Designing an antibody Fv against TusA

The target was the bacterial sulfurtransferase TusA.

Target sequence: MSYSVKKVLDLRGVECPMNIIIAKKELEKLSRGDVVKIIVDFPAAKEDVPRSLQRDGHKILSITDLRDFTEIFVQV

Starting design: VH: EVQLVESGGGLVKPGGSLRLSCAASGFTFSSYFFSWVRQTPEKRLEWVATILLTNSLKYFPDSVQGRFTISRDNAKNSLYLQMNSLRAEDTAVYYCARLVFYSSRLGIDSWGQGTTVTVSS VL: DIVMTQTPLSLSVTPGQPASISCKSSQSHLYGDGKNAVNWYLQKPGQSPQLLIYLTSKRASGVPDRFSGSGSGTDFTLKISRVEAEDVGVYYCLQANVLQLTFGGGTKVEIK

Modelled complex:
């Protein structure tokens, strides 16, 4: 799956819940329809970040677990 | 041994530009967040910029937003602060600061020696 | 934005006597798990700041146990049980997250 990504949010090293807070704040700066790649490595973030963003009305396009981190693609 | 060494300070006229550098050694540079913090002549400490593990995410106070940018080169273990449109109130000692999380709270655990920037007519 | 108000601005202390420094946050807004925390730094004359206390009450490596921190919510305190000559300098509190770092205005501690 290939997306035209507007912005990459590399949140590796950021613990919960600051990773959620930052993700929400960065998405507020963007326009509806923009696709964002979010990278997390805190264990709970792969579930908590997409859940929280979905609750705010964003679309979770994909979640991919890699060896040392998780990539989350989100449409604003 | 953690070392952070700032350089690039100097005397500059208002409206001018300077680029500060911070050379890091003794730790895995790419695993840490960094900030620039400045100390005014009145001895107040002021946050200037923060960068996460890559050049992806950067944060600034309103006082420097749009004039300063922060960057890092993880291959060279180096942190940078580009300062443009300098003003007299930017006169300060600029510190490179290594950030760490303590149980989900952020703090500074290491500071460089500082480099002095003087903005004067 | 958060303002950290630090008092007193200066202290002149007889050696061996206690000292107490207050840091108050303008907001009780919670970052993360609902708990505010501060770090404390000492800048000795001619030096860079150095970490004394993190997470409000935990001493950094090598910091003597005469230094203690406490507080919660918006009110935080650094205490030095017996001030020594090497404790001279300016003390700063810090409240920080990834989006913002806010320092107190500093407290100069001197020996009289």
């Amino acid at each position: 799956m290939s997306y035209s990504v507007k912005k990459v949010l590399d949140l590796r090293g950021v613990e919960c819940p600051m990773n959620i807070i930052i993700a929400k704040k960065e998405l507020e700066k963007l326009s509806r329809g923009d696709v964002v790649k979010i990278i997390v490595d805190f264990p709970a973030a792969k579930e908590d970040v997409p859940r929280s963003l979905q609750r705010d009305g964003h679309k979770i396009l994909s979640i991919t677990d890699l060896r040392d981190f998780t990539e989350i693609f989100v449409q604003v | 041994e953690v070392q952070l060494v700032e350089s690039g300070g100097g005397l500059v006229k208002p409206g001018g530009s300077l680029r500060l550098s911070c050379a890091a050694s003794g730790f895995t540079f790419s695993s840490y967040f960094f900030s620039w913090v400045r100390q005014t002549p009145e001895k107040r400490l002021e946050w200037v910029a923060t960068i996460l593990l890559t050049n992806s995410l950067k944060y600034f106070p309103d006082s420097v937003q749009g004039r300063f940018t922060i960057s890092r080169d993880n291959a060279k273990n180096s942190l940078y602060l580009q300062m443009n449109s300098l003003r007299a109130e930017d006169t300060a000692v600029y510190y490179c600061a290594r950030l760490v999380f303590y149980s989900s709270r952020l703090g500074i655990d290491s500071w460089g020696q500082g480099t002095t920037v003087t903005v004067s007519s | 934005d958060i303002v950290m108000t630090q008092t007193p601005l200066s202290l002149s202390v007889t050696p061996g006597q206690p000292a107490s420094i207050s840091c108050k946050s303008s907001q009780s807004h919670l970052y993360g798990d609902g708990k505010n925390a501060v770090n404390w730094y000492l800048q000795k004359p001619g030096q860079s700041p150095q970490l004394l206390i993190y997470l409000t009450s935990k001493r950094a490596s090598g910091v003597p146990d005469r230094f203690s921190g406490s507080g919660s919510g918006t009110d935080f305190t650094l205490k030095i049980s017996r001030v020594e000559a090497e404790d001279v300098g300016v003390y700063y509190c810090l409240q920080a997250n990834v989006l913002q770092l806010t320092f107190g205005g500093g407290t100069k501690v001197e020996i009289k």

Every structure and binding outcome described here was computed rather than measured.

The first candidate combined heavy p.Thr54Val in CDR-H2 with light p.Asn97Ile in CDR-L3, numbered sequentially along each chain. Predicted binding went down sharply. Heavy Thr54 had grazed target Asp10 and Arg12, and light Asn97 had rested against target Met18. With both polar side chains made hydrophobic, no reliable binding pose emerged, and neither substitution could be blamed alone. The starting design remained the current lead.

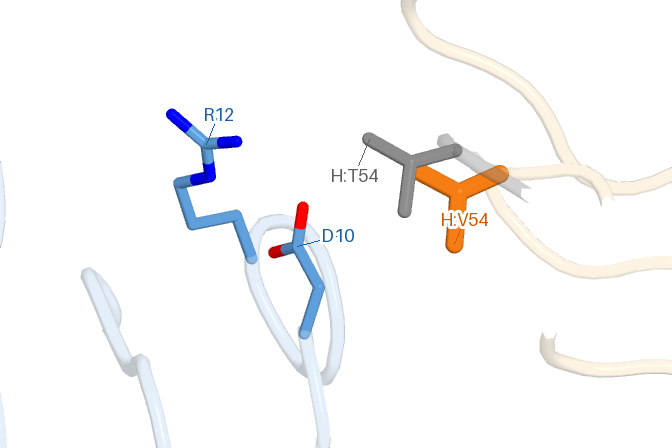
Heavy p.Thr54Val beside target Asp10 and Arg12, with the old side chain gray, the new one orange and target residues blue. Here and below, any dashes link polar atoms that lie close in one sampled model; the description keeps to bonds found in a majority of the models.

When heavy p.Leu57Phe and heavy p.Phe101Ser were modeled together, the complex was greatly destabilized. Heavy Leu57 in CDR-H2 had packed against target Leu9, Leu11 and Glu26, while heavy Phe101 in CDR-H3 had covered target Val14 and Glu15. The pair added bulk at one contact and stripped a ring from the other, and the binder could no longer be placed with confidence.

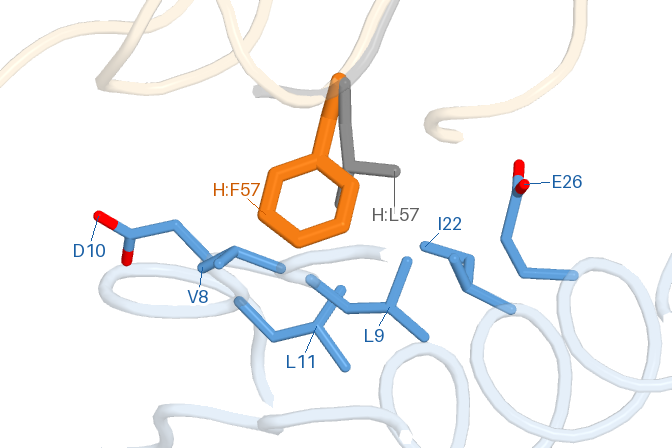
Heavy p.Leu57Phe, overlaid on the earlier pose, with target Val8, Leu9, Asp10, Leu11, Ile22 and Glu26.

Carrying heavy p.Leu57Phe alone, the binder was severely impaired in predicted binding relative to the current lead. This substitution was thus enough to lose a dependable pose. Phenylalanine is hydrophobic too, but its broad, rigid ring probably fitted the surface around target Leu9 and Leu11 less well than leucine did.

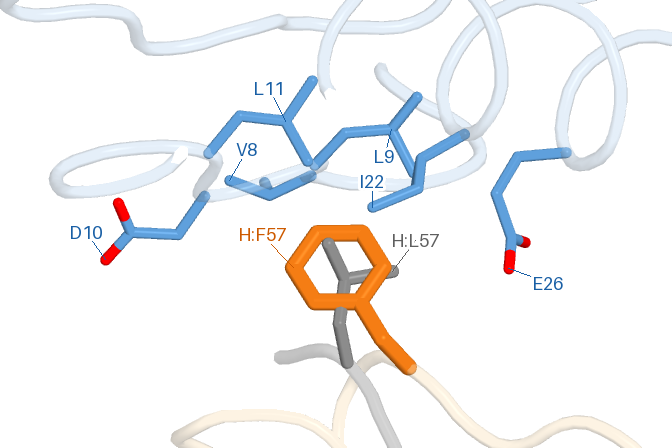
Heavy p.Leu57Phe with target Val8, Leu9, Asp10, Leu11, Ile22 and Glu26.

Next came heavy p.Ser56Trp with light p.Leu99Glu: predicted binding fell steeply. Heavy Ser56 in CDR-H2 had hydrogen-bonded to the backbone of target Val8 and Asp10, and light Leu99 in CDR-L3 had lain against target Met18, Ile22 and Lys25. No clear pose remained. Tryptophan may have been too large so near the backbone, or glutamate too polar for a mostly greasy helix face.

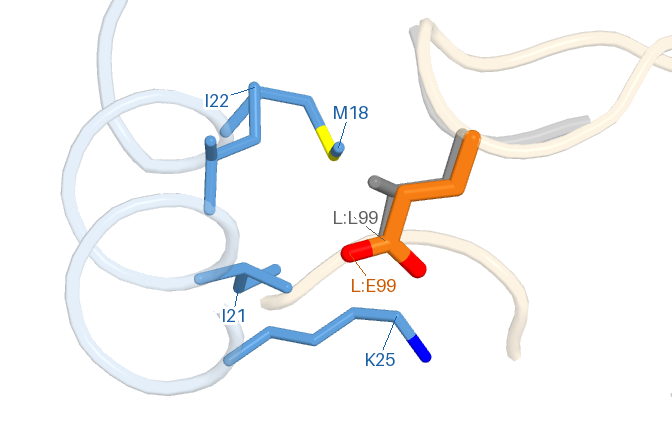
Light p.Leu99Glu, overlaid on the earlier pose, with target Met18, Ile21, Ile22 and Lys25.

When heavy p.Phe101Tyr was modeled, the complex was stabilized. Tyrosine kept the ring's packing against target Val14 and Glu15. Elsewhere, light Tyr31 gained contact with target Met18, and heavy Tyr59 stopped packing against target Glu26 but kept its hydrogen bond. The added hydroxyl showed no bond of its own to the target, so the contacts did not fully explain the gain. This candidate became the current lead.

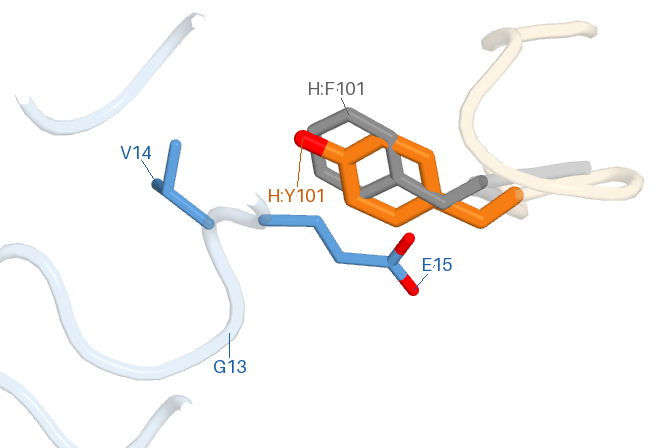
Heavy p.Phe101Tyr with target Gly13, Val14 and Glu15.

With heavy p.Tyr59His and the reversion heavy p.Tyr101Phe, the binder was predicted to bind far less well than the current lead. It had no trustworthy pose, although it differed from the starting design only at heavy position 59 in CDR-H2. That pointed to the hydrogen bond between heavy Tyr59 and target Glu26, which the shorter histidine may have been unable to reproduce.

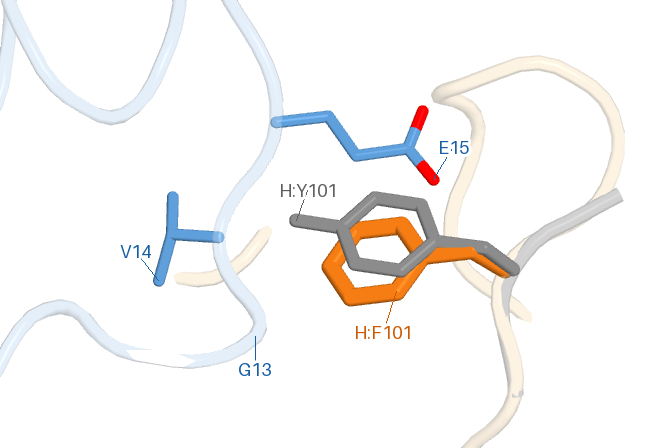
Heavy p.Tyr101Phe, overlaid on the earlier pose, with target Gly13, Val14 and Glu15.

Light p.Val98Asn was tried by itself, and computed binding dropped a long way. The valine, in CDR-L3, had packed against Ile22 on the target's helix, whereas the asparagine variant found no settled position. An amide probably made a poor partner for isoleucine, which offers no side-chain hydrogen bonds to replace those with water.

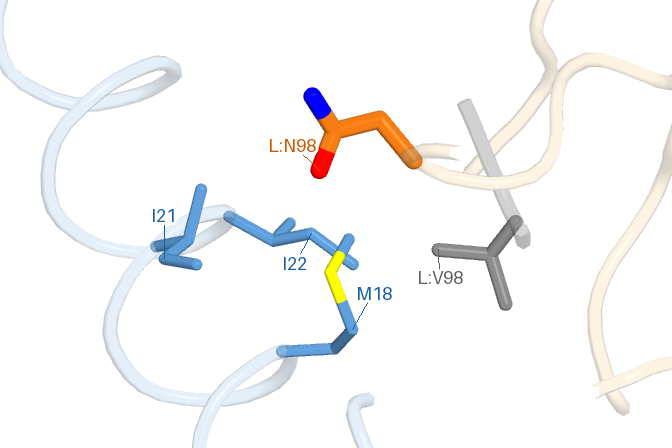
Light p.Val98Asn, overlaid on the earlier pose, with target Met18, Ile21 and Ile22.

Modeling heavy p.Leu53Phe with heavy p.Tyr59His left the complex much less stable. Heavy Leu53 in CDR-H2 had leaned on target Arg12, and heavy Tyr59 had bonded to target Glu26. The new pose was too uncertain to interpret. Since the histidine was already suspect, this said little about phenylalanine at heavy position 53.

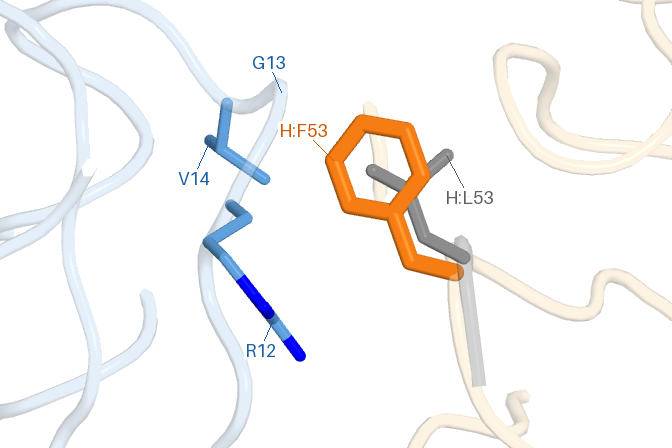
Heavy p.Leu53Phe, overlaid on the earlier pose, with target Arg12, Gly13 and Val14.

Carrying heavy p.Leu53Ile and heavy p.Tyr101Arg, the binder was greatly impaired in predicted binding. Isoleucine only brushed target Arg12. The new arginine left target Val14 and Glu15 to pack against target Gly13 and hydrogen-bond to its backbone. Light Val98 gained contact with target Met18, but heavy Ser56 lost its packing on target Asp10 and heavy Ser104 its hydrogen bond to target Glu15. The new contacts apparently could not make up for the old.

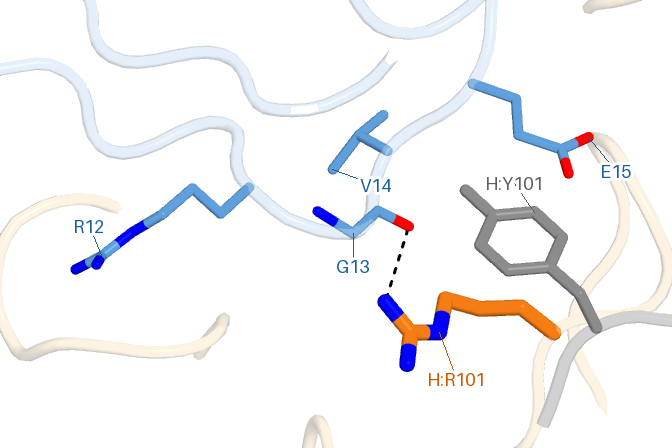
Heavy p.Tyr101Arg with target Arg12, Gly13, Val14 and Glu15.

For heavy p.Leu57Val with light p.Leu99Lys, predicted binding went far down. Both leucines had supplied packing, and no convincing pose formed without them. Valine may have been too short to reach target Leu9 and Leu11, while lysine would have brought a positive charge near target Met18 and Lys25. Either could have been responsible.

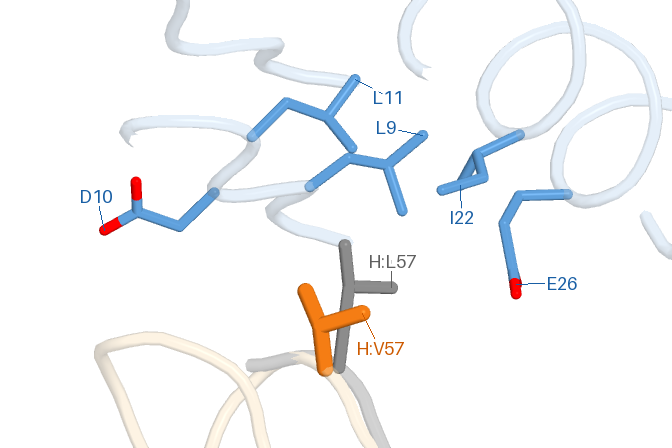
Heavy p.Leu57Val, overlaid on the earlier pose, with target Leu9, Asp10, Leu11, Ile22 and Glu26.

When heavy p.Leu53Glu and light p.Leu99Tyr were modeled, the complex was strongly destabilized. Glutamate might seem a natural partner for target Arg12, but there was no reliable pose to support a salt bridge. The loss of leucine's packing there may have mattered, as may the bulk of tyrosine against target Met18 and Lys25.

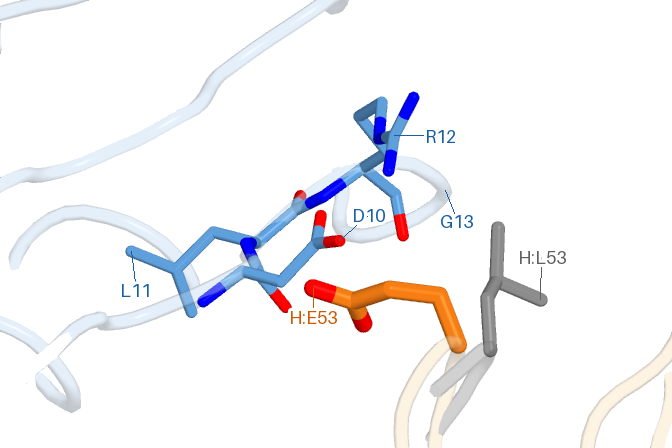
Heavy p.Leu53Glu, overlaid on the earlier pose, with target Asp10, Leu11, Arg12 and Gly13.

Bearing heavy p.Phe33Tyr in CDR-H1 and light p.Tyr31Asn in CDR-L1, the binder was expected to bind much more weakly than the current lead. Heavy Phe33 had sat against target Gly13 and Val14, and light Tyr31 against target Met18. The variant's placement was unresolved. An extra hydroxyl could have crowded the target's loop, or the smaller asparagine could have left the methionine uncovered.

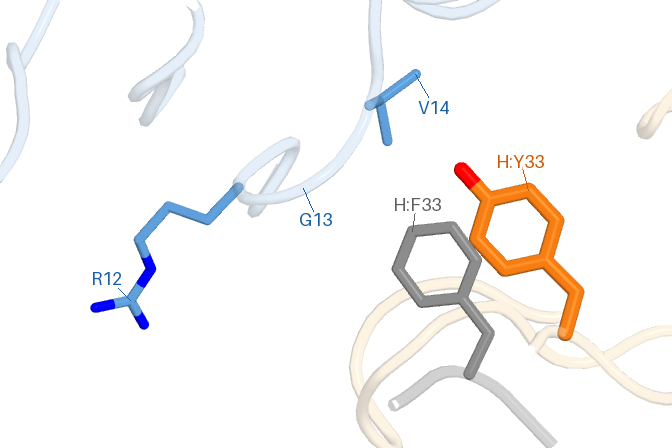
Heavy p.Phe33Tyr with target Arg12, Gly13 and Val14.

Another candidate paired heavy p.Ser104Thr with light p.Tyr31Phe: predicted binding went down. Heavy Ser104 in CDR-H3 had hydrogen-bonded to target Glu15, which threonine hardly reached. Light Phe31 still packed against target Met18, as tyrosine had. The missing hydrogen bond was the likelier cause, although the substitutions were not tested separately.

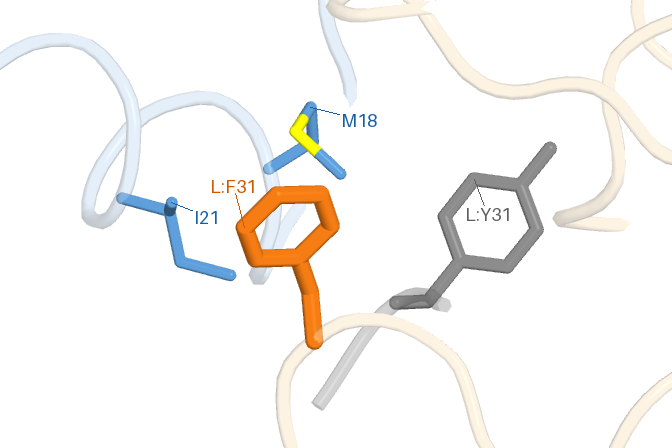
Light p.Tyr31Phe with target Met18 and Ile21.

When heavy p.Leu53Asp and heavy p.Leu57Phe were modeled, the complex was destabilized. The binder adopted a different pose. Heavy Asp53 formed a salt bridge with target Lys24 but lay near the like charge of target Asp56, and heavy Phe57 rested on target Ser52. This arrangement seemed a poor exchange for the leucines' contacts with target Arg12, Leu9, Leu11 and Glu26.

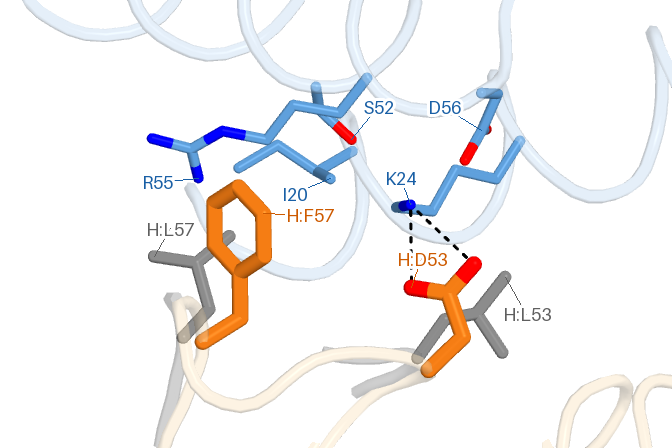
Heavy p.Leu57Phe and p.Leu53Asp, with the old binder overlaid on the new pose, beside target Ile20, Lys24, Ser52, Arg55 and Asp56.

Carrying heavy p.Leu57Tyr and heavy p.Tyr101Leu, the binder fell far behind the current lead in predicted binding. No credible pose was found. The pair put another ring where leucine had met target Leu9 and Leu11, and removed the ring beside target Val14 and Glu15. Both changes resembled earlier setbacks, but their shares could not be separated.

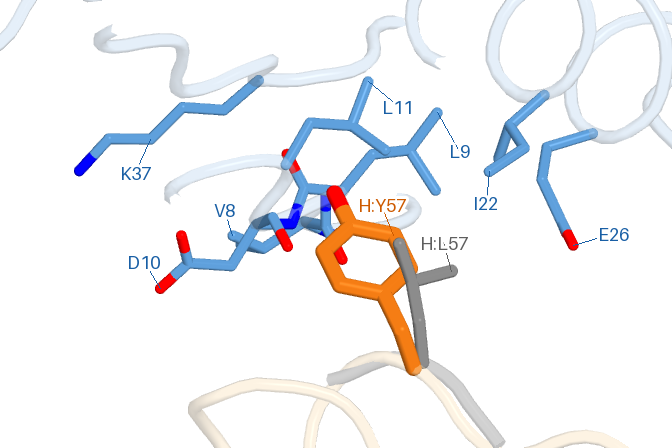
Heavy p.Leu57Tyr, overlaid on the earlier pose, with target Val8, Leu9, Asp10, Leu11, Ile22, Glu26 and Lys37.

With heavy p.Ser56Thr and heavy p.Tyr102Arg, predicted binding went up. Threonine kept the hydrogen bond to the backbone of target Asp10 and traded the one at target Val8 for packing, plausibly through its extra methyl group. Heavy Thr54 also settled against target Asp10, and heavy Leu57 reached target Ile22. Neither residue at heavy position 102 in CDR-H3 touched the target consistently, though an indirect contribution remained possible. Both substitutions were carried into the current lead.

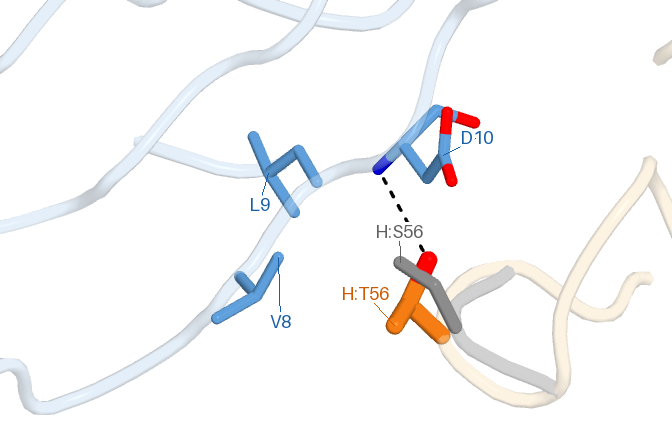
Heavy p.Ser56Thr with target Val8, Leu9 and Asp10.

When light p.Asp33Ser was modeled, the complex was greatly destabilized. The aspartate, in CDR-L1, had packed against target Pro17 and Met18, whereas serine made no lasting contact. Across the interface, heavy Thr54 lost target Asp10, and heavy Thr56 exchanged its Val8 packing and Asp10 backbone bond for contact with target Lys7. Heavy Tyr101 and Arg102 gained contacts with target Glu15, suggesting that the binder had shifted after losing a light-chain support.

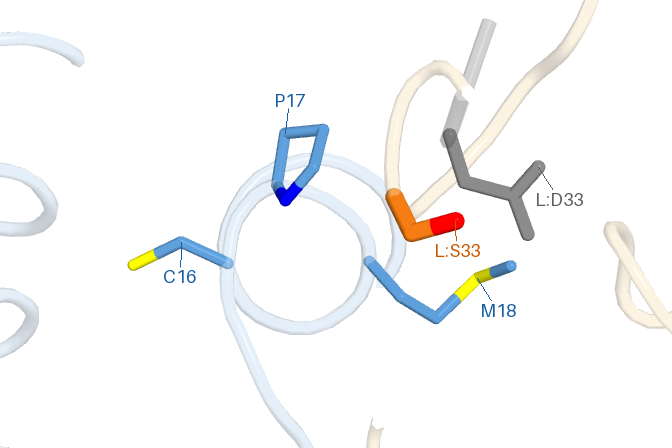
Light p.Asp33Ser with target Cys16, Pro17 and Met18.

Carrying heavy p.Thr54Ser and light p.Asp33Tyr, the binder was improved in predicted binding over the current lead. Heavy Ser54 kept the packing against target Asp10 and added a hydrogen bond to it. Light Tyr33 still met target Pro17 but touched target Ile21 in place of Met18, a nonpolar surface that plausibly suited a ring. Either substitution or both could have helped, and both were kept.

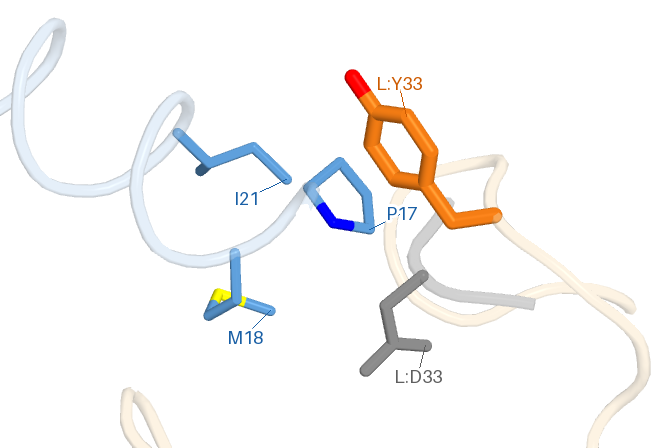
Light p.Asp33Tyr with target Pro17, Met18 and Ile21.

That candidate was the best overall and was predicted to bind far better than the starting design, with a confidently modeled interface. It carried heavy p.Thr54Ser, p.Ser56Thr, p.Phe101Tyr and p.Tyr102Arg, together with light p.Asp33Tyr.

Final design: VH: EVQLVESGGGLVKPGGSLRLSCAASGFTFSSYFFSWVRQTPEKRLEWVATILLSNTLKYFPDSVQGRFTISRDNAKNSLYLQMNSLRAEDTAVYYCARLVYRSSRLGIDSWGQGTTVTVSS VL: DIVMTQTPLSLSVTPGQPASISCKSSQSHLYGYGKNAVNWYLQKPGQSPQLLIYLTSKRASGVPDRFSGSGSGTDFTLKISRVEAEDVGVYYCLQANVLQLTFGGGTKVEIK

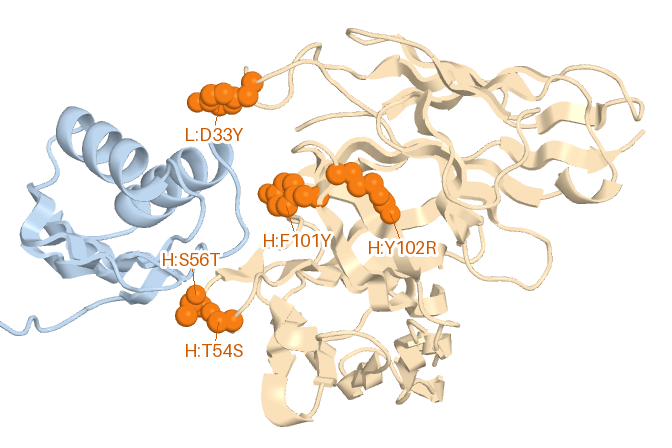
The whole final complex, with the target pale blue, the binder pale orange and the side chains that differ from the start as orange spheres.

Along the target's strand, the predictions favored small hydroxyl-bearing side chains in CDR-H2: heavy Ser54 bonding to target Asp10, and heavy Thr56 bonding to that residue's backbone while packing against target Val8. Beside them, they favored leucine at heavy position 57, against target Leu9, Leu11 and Ile22, and tyrosine at heavy position 59 to reach target Glu26. Over the target's loop from Arg12 to Glu15, they favored packing from heavy Leu53, Phe33 and Tyr101, plus a hydrogen bond from heavy Ser104.

On the target's helix, from Pro17 to Lys25, the predictions favored largely nonpolar contact from light Tyr33, Val98 and Leu99, with light Asn97 retained against target Met18.

The clearest things to avoid in these models were phenylalanine at heavy position 57, histidine at heavy 59, asparagine at light 98 and serine at light 33. Charges at heavy 53 or light 99, a bulky residue at heavy 56 and loss of the ring at heavy 101 also fared poorly, though they were tried only in pairs. Overall, the predictions favored keeping the aliphatic contacts intact and refining the hydroxyl-bearing and aromatic side chains around them.